The target was a phosphopantetheine-binding protein from Microbacterium.

Target sequence: MSIDQISTDSSHVATSIRDYMTSGMSSPSAQALTDDDNIFELGFVTSLFAMQLLDFVEEEFSVEIPDDEITLANFSSVARLTALVTRLRDDHAA

Starting antibody Fv, numbered sequentially along each chain: VH: QVQLLESGAELARPGASVKLSCKASGYTFTFNEIQWVRQRPGQGLEWIGAIQPFNGEARYSQKFKGKATLTADTSSSTASMQLSSLASEDSAVYYCARYYYKQEYWGQGTSVTVSS VL: DIQMTQSPSSLSASLGGKVTITCKANQDISKRLAWYQHKPGKGPRLLIYYTYRSLSGISSRFSGSGSGRDYSFSISNLEPEDAATYYCLQYSNDDSTFGGGTKLEIK

The two are predicted to dock like this:
Amino acid sequence: MSIDQISTDSSHVATSIRDYMTSGMSSPSAQALTDDDNIFELGFVTSLFAMQLLDFVEEEFSVEIPDDEITLANFSSVARLTALVTRLRDDHAA
Amino acid sequence: QVQLLESGAELARPGASVKLSCKASGYTFTFNEIQWVRQRPGQGLEWIGAIQPFNGEARYSQKFKGKATLTADTSSSTASMQLSSLASEDSAVYYCARYYYKQEYWGQGTSVTVSS
Amino acid sequence: DIQMTQSPSSLSASLGGKVTITCKANQDISKRLAWYQHKPGKGPRLLIYYTYRSLSGISSRFSGSGSGRDYSFSISNLEPEDAATYYCLQYSNDDSTFGGGTKLEIK
């Protein structure tokens, strides 16, 4: 697996997640969000949206997230969720 | 098994304060918000607010700002709601709830009665 | 401040029938709407979130649809245990708001 393939895959994953996470935000809030921002601590989303986000990730990227990976650490930002998805897709390919 | 256990019934006088608790077990307490809802006799459900246990930040319905104060103690896995300046219209059953792994869990409800 | 208008406030229906309940928001809520069942003496029960997604273990007899400001919830093949009060809940912003509720009686 080439570095170019990993980088392109992560960029696509990150873009898809970012678009979904910001879909309910006002334009200024969405434009201000960085990939490292903790969206739950910033108050942008509700707990029901976290359930939506889990559904979105599993469907969009064809992954099944293990129960012990459904954590604030993994779901709280674009960057963290991208890293989780990328890792799960790489494990599946191996 | 995820469980939310609420504190026992409260009887209070007008103007008093009460503190309701909601103890979580069977999951990592800090992940998702704990939400609070009430139902007055003969009325529908009212959303009061929610607290994120990780950082203690709370959000409130406009109606309950100044009435309710939400806190969380991660060491005891307990969320609490203090209701201040109680009036007869605050008599209700109060529920806590949270989401975990495609499920929503509710406490059994705490009855608060405000009487003269 | 998002307001939810739920209709009807009460409803009576026969076993095996179908009922439809509506909720209208005073602004676009982007499908961020849930449906709850509430029976006396029990905590509420989440049935549907994001307008149409059922929780695991919820009967396919419960369904939801809608967009923008207008949302609907239906129960098909009514059973005696469906007698309850049903509520919509919007969660599109920092606050959540319940609709006024619909009491369903099975005759």
């Amino acid at each position: 697996m080439s570095i170019d393939q990993i980088s392109t895959d992560s960029s696509h994953v990150a873009t898809s997640i970012r678009d979904y996470m910001t879909s309910g935000m006002s334009s200024p809030s969405a434009q201000a969000l960085t990939d490292d921002d903790n969206i739950f601590e910033l108050g942008f989303v509700t707990s029901l949206f976290a359930m939506q986000l889990l559904d979105f990730v599993e469907e969009e990227f064809s992954v099944e997230i293990p129960d012990d990976e459904i954590t604030l650490a993994n779901f709280s930002s674009v960057a963290r969720l991208t890293a989780l998805v990328t890792r799960l897709r790489d494990d599946h390919a191996a | 098994q995820v469980q939310l256990l609420e504190s026992g019934a409260e009887l209070a006088r007008p103007g008093a304060s009460v503190k309701l608790s909601c103890k979580a077990s069977g999951y990592t307490f800090t992940f998702n918000e704990i939400q609070w809802v009430r139902q007055r006799p003969g009325q529908g459900l009212e959303w009061i607010g929610a607290i994120q246990p990780f950082n203690g930040e709370a959000r409130y319905s406009q109606k309950f700002k100044g009435k309710a104060t939400l806190t969380a103690d991660t060491s005891s896995s307990t969320a609490s709601m203090q209701l201040s300046s109680l009036a007869s219209e605050d008599s209700a059953v109060y529920y806590c709830a949270r989401y975990y792994y495609k499920q929503e869990y509710w406490g059994q409800g705490t009855s608060v009665t405000v009487s003269s | 401040d998002i307001q939810m208008t739920q209709s009807p406030s009460s409803l009576s229906a026969s076993l095996g029938g179908k009922v439809t309940i509506t909720c209208k928001a005073n602004q676009d809520i982007s499908k961020r709407l849930a449906w709850y069942q509430h029976k006396p003496g029990k905590g509420p029960r989440l049935l549907i979130y994001y307008t149409y997604r059922s929780l695991s273990g919820i009967s396919s007899r419960f369904s939801g649809s809608g967009s923008g400001r207008d949302y609907s919830f239906s129960i098909s093949n009514l059973e005696p245990e469906d007698a309850a009060t049903y509520y919509c809940l919007q969660y599109s912003n920092d606050d959540s708001t319940f609709g006024g509720g619909t009491k369903l009686e099975i005759k």

All structures and shifts in binding were computed predictions, and none was checked by experiment.

## Variant 1

VH F31N + VL Y49S replaced two aromatic side chains with small polar ones. VH F31 had rested on target T71 and L72, while VL Y49 had covered target M51, Q52 and D55, hydrogen-bonding to the last. The variant ranked lower than the starting design, which was kept. It could not be placed reliably, and losing either ring may have been responsible.

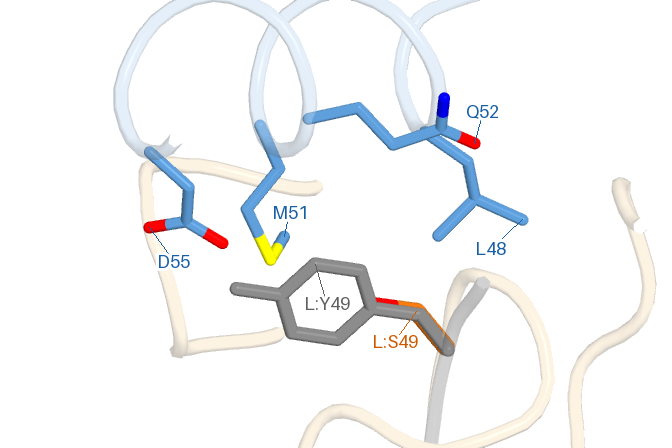
VL Y49S is overlaid on the earlier pose, with the old side chain gray, the new one orange, and target L48, M51, Q52 and D55 blue. Throughout, dashed lines are the polar contacts of just the one model drawn; a bond that most other predictions lack is treated as absent in the text.

## Variant 2

In VH T30D + VH K102R, the threonine had lacked a steady partner, whereas the lysine had touched target L54 and formed a salt bridge with E58. The pair was predicted to improve binding and was carried forward. VH D30 reached target L72, and VH F31 gained target F40 and F75. VH R102 kept the lysine's contacts and hydrogen-bonded to the backbone of target I65, plausibly because arginine's broad guanidinium group can serve two partners.

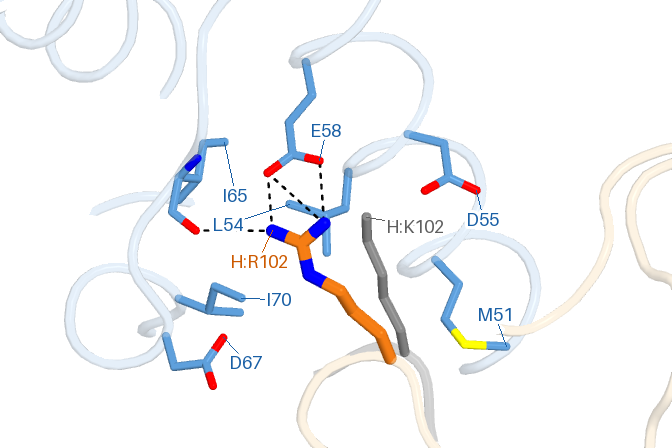
VH K102R is shown with target L54, E58 and I65.

## Variant 3

VH F29S + VH F31N removed two CDR-H1 rings. The first had grazed target I70 and T71; the second had lain against F40, T71, L72 and F75. The ranking hardly moved, and neither change was kept. VH S29 had no lasting contact and VH N31 held only target L72, losses that left the unchanged ranking unexplained.

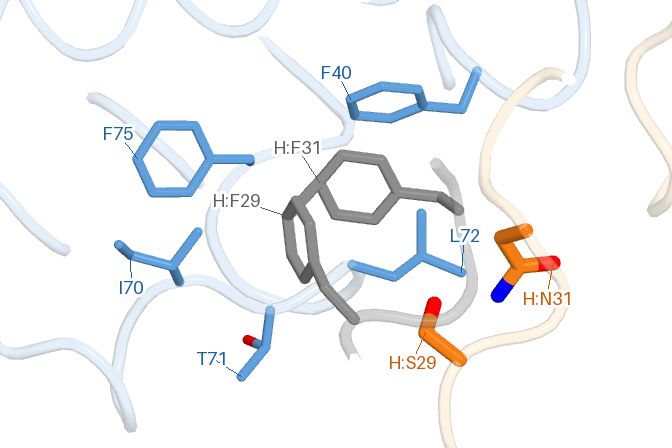
VH F29S + VH F31N appears beside target F40, I70, T71, L72 and F75.

## Variant 4

VH N32S + VL Y91F altered an asparagine that had brushed target S47 and a tyrosine that had met target L48 and Q52, hydrogen-bonding to the latter. By the model, this variant was far less likely to bind than variant 2. No dependable pose emerged. The missing hydroxyl was a possible cause, as was a disturbed CDR-H1 loop.

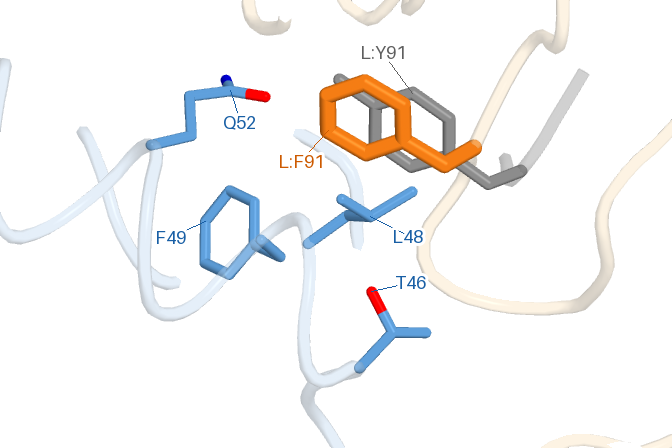
VL Y91F is shown with target L48, F49 and Q52.

## Variant 5

VH Q52L + VL Y49L introduced two leucines. The glutamine had lain lightly against target F40 and V45, and the tyrosine against target M51, Q52 and D55. The pair was predicted to destabilize the complex greatly and was dropped. The geometry was uncertain, but leucine could reproduce neither side chain's hydrogen bonding, which may have mattered.

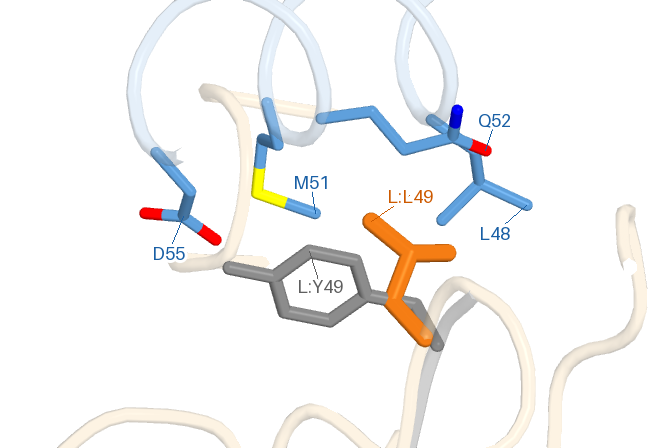
VL Y49L is overlaid on the earlier pose beside target M51, Q52 and D55.

## Variant 6

VH F31I + VL R32N exchanged the ring on target F40, T71, L72 and F75 and an arginine against target G24 and F49. Predicted binding was about the same, so variant 2 remained the best design so far. VH I31 retained all but target F75, while VL N32 only skimmed target Q52. An aliphatic side chain apparently could stand in for the ring.

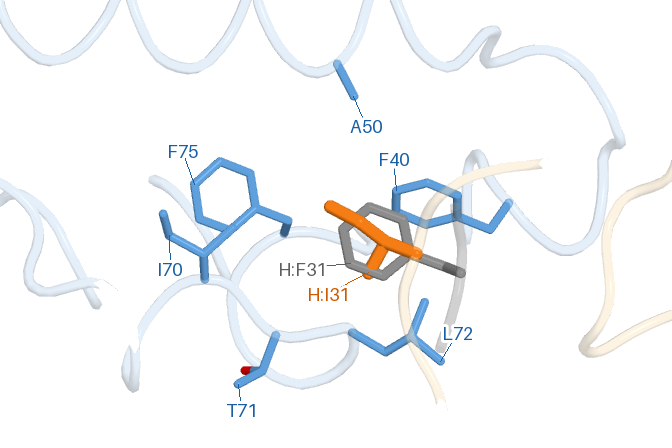
VH F31I is shown among target F40, T71, L72 and F75.

## Variant 7

VH R102Y + VL R32I replaced two arginines. The first had engaged target L54, E58 and the I65 backbone, and the second target G24 and F49. The variant ranked far lower and was set aside. Its placement was unresolved, though a likely cost was that neutral tyrosine could form no salt bridge with target E58.

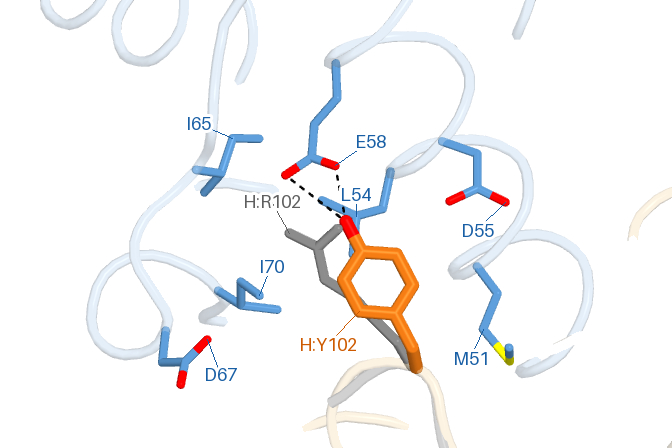
VH R102Y appears with target L54, E58 and I65.

## Variant 8

VH F31I + VH Y99I substituted isoleucine for the ring on target F40, T71, L72 and F75 and for a tyrosine on target M51. Predicted to stabilize the complex, it became the best design so far. VH I31 kept all four partners and VH I99 touched target S47, L48 and M51, although VL Y91 lost its packing against target Q52. Variant 6 hinted that the gain came from a better fit at VH 99, but that change was never tested alone.

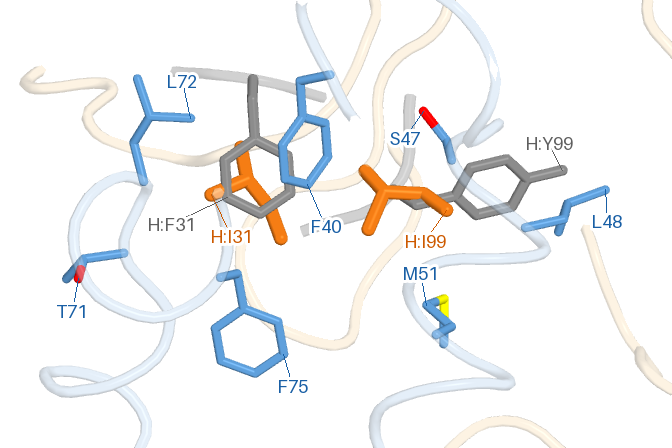
VH F31I + VH Y99I is shown with target F40, S47, L48, M51 and L72.

## Variant 9

VL R53P + VL L55N changed CDR-L2, where the arginine had formed salt bridges with target D55 and E59 and the leucine had leaned on target M51. The model predicted severely impaired binding, and variant 8 stayed. No trustworthy pose was found. Lost charge pairing, lost hydrophobic contact and proline's backbone constraint were all possible causes.

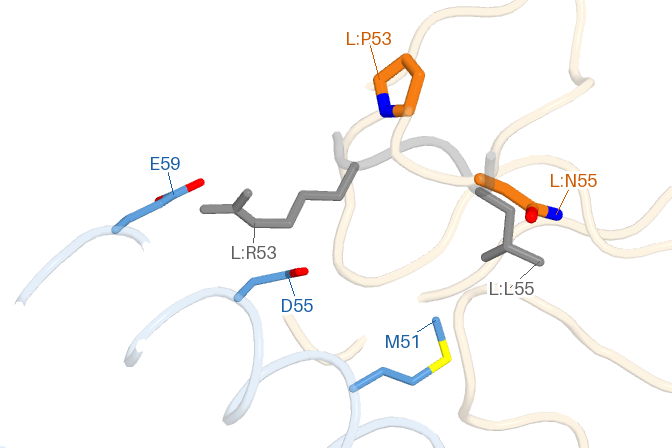
VL R53P + VL L55N is overlaid on the earlier pose near target M51, D55 and E59.

## Variant 10

VH N55L + VH E57I made CDR-H2 more hydrophobic. The asparagine had scarcely reached target F40 and E41, and the glutamate had held no steady contact. This variant ranked higher and was adopted. VH L55 settled against target F40, E41 and L72, VH I57 against E41, and VH R102 against M51. Added nonpolar contact and one less negative charge near target E41 probably outweighed a lost hydrogen bond between VH Q52 and the target F40 backbone.

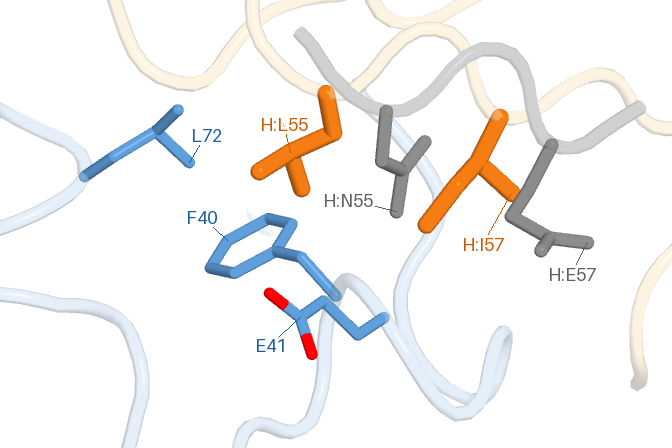
VH N55L + VH E57I appears beside target F40, E41 and L72.

## Variant 11

VL R32Q + VL S92Y + VL D94E + VL S96E came next. The arginine had touched target F49, VL S92 and D94 had grazed target G24 and G43 respectively, and VL S96 had lacked a stable partner. The model rated the variant more likely to bind, and all four changes were kept. VL Q32 retained target F49 and hydrogen-bonded to the G24 backbone. VL Y92 lay on target M25 and S26, bonding to S26 through its own backbone. The glutamates made only glancing contact, suggesting that the first two changes mattered more.

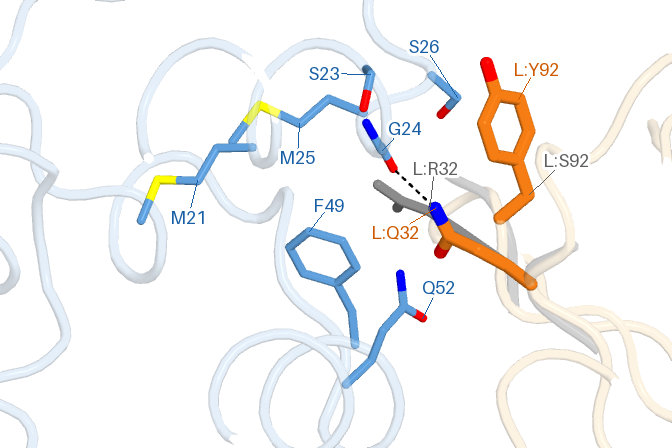
VL R32Q + VL S92Y is shown with target G24, M25, S26 and F49.

## Variant 12

VH Y101E + VL Y49F + VL R53Y + VL Y91V altered four contact residues. In order, they had met target D67; M51 and D55; D55 and E59; and L48, F49 and Q52. The combination ranked far below variant 11 and was discarded. VH E101 put negative charge beside target D67, VL F49 and V91 lost the tyrosines' hydrogen bonds, and VL Y53 had no steady contact. Repulsion and missing polar bonds probably compounded each other.

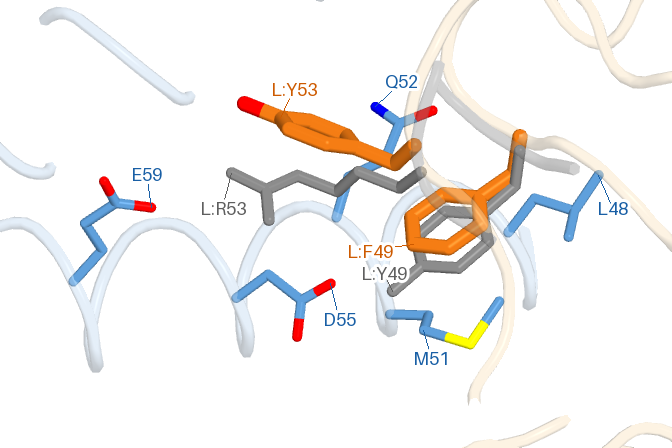
VL Y49F + VL R53Y appears with target M51, Q52, D55 and E59.

## Variant 13

VH Q35Y + VL Y91W enlarged a glutamine that had brushed target S47 and the tyrosine at target L48, F49 and Q52. The pair was predicted to impair binding and was not retained. VL W91 preserved the packing and hydrogen bond, but VH Y35 found no steady partner, and VL L55 lost target M51. With other contacts gained elsewhere, the cause was unclear; the added bulk may have shifted the fit.

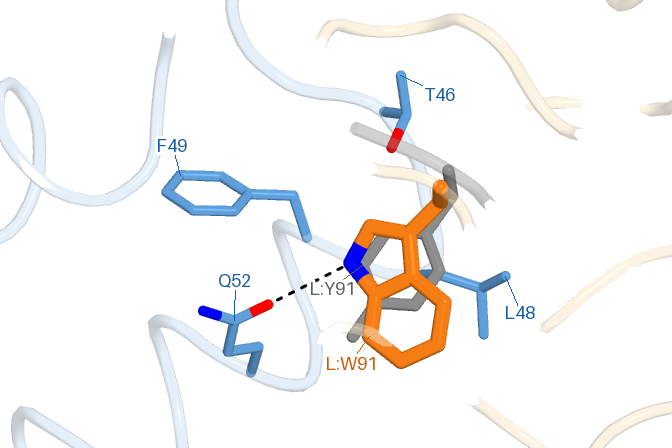
VL Y91W is shown beside target L48, F49 and Q52.

## Variant 14

VH Y101K + VL S30K placed lysines where a tyrosine had rested on target D67 and a serine had skimmed target S23. The complex was predicted to be more stable, making this the best design so far. Both lysines kept those contacts, and VH R102 recovered its hydrogen bond to the target I65 backbone. Positive charge near target D67 plausibly helped, although no salt bridge appeared there.

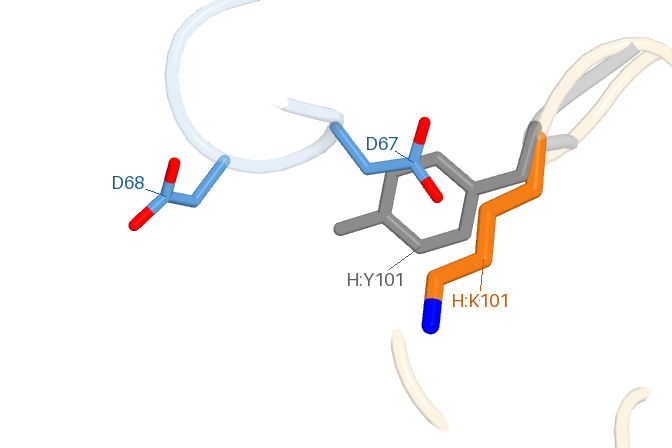
VH Y101K appears next to target D67 and D68.

## Variant 15

VL Y50F + VL Y91I replaced one tyrosine lying against target Q52 and another that had hydrogen-bonded to it while touching L48 and F49. The variant ranked lower and was dropped. VL F50 kept its contact, but VL I91 held only target L48, a likely cost. VL Q32 also switched its hydrogen bond from target G24 to Q52.

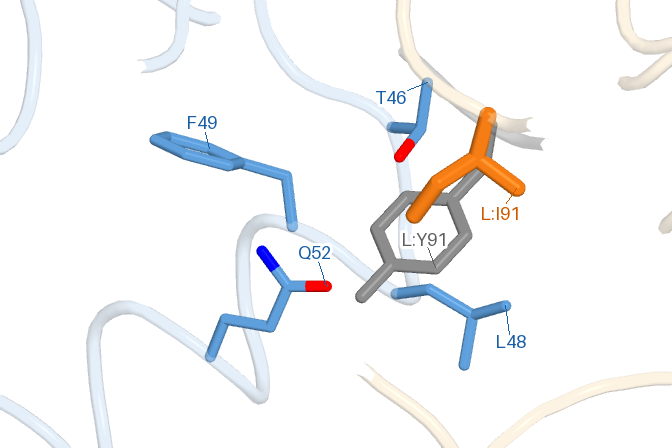
VL Y91I is shown with target L48, F49 and Q52.

## The final design

Variant 14 was the best overall and ranked far higher than the start, accumulating the changes of variants 2, 8, 10, 11 and 14.

Final sequence: VH: QVQLLESGAELARPGASVKLSCKASGYTFDINEIQWVRQRPGQGLEWIGAIQPFLGIARYSQKFKGKATLTADTSSSTASMQLSSLASEDSAVYYCARIYKRQEYWGQGTSVTVSS VL: DIQMTQSPSSLSASLGGKVTITCKANQDIKKQLAWYQHKPGKGPRLLIYYTYRSLSGISSRFSGSGSGRDYSFSISNLEPEDAATYYCLQYYNEDETFGGGTKLEIK

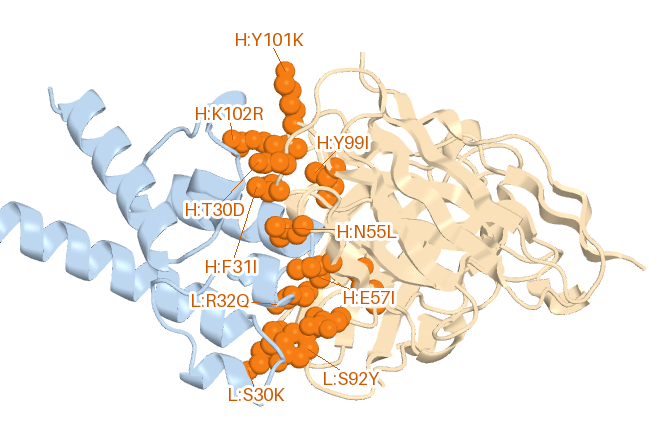
The final complex is shown with the target pale blue, the binder pale orange, and side chains that differ from the start as orange spheres.

Because changes always came in groups, single-position preferences remained inferences. The predictions favored aliphatic side chains on two largely hydrophobic patches: VH I31 and L55 around target F40 and L72, with VH I57 alongside, and VH I99 against target L48 and M51. They favored positive charge opposite the acidic surface, with VH R102 at target E58, VH K101 near D67, and VL R53 at D55 and E59. They also favored residues that both packed and hydrogen-bonded: VL Y49 at target D55, VL Y91 at Q52, and VL Q32 and Y92 along target G24 to S26.

The ring at VH 31 was dispensable, but every variant that replaced VL Y49, R53 or Y91 ranked lower. By the model, those replacements were best avoided, along with losing the positive charge at VH 102 or placing an acidic side chain beside target D67.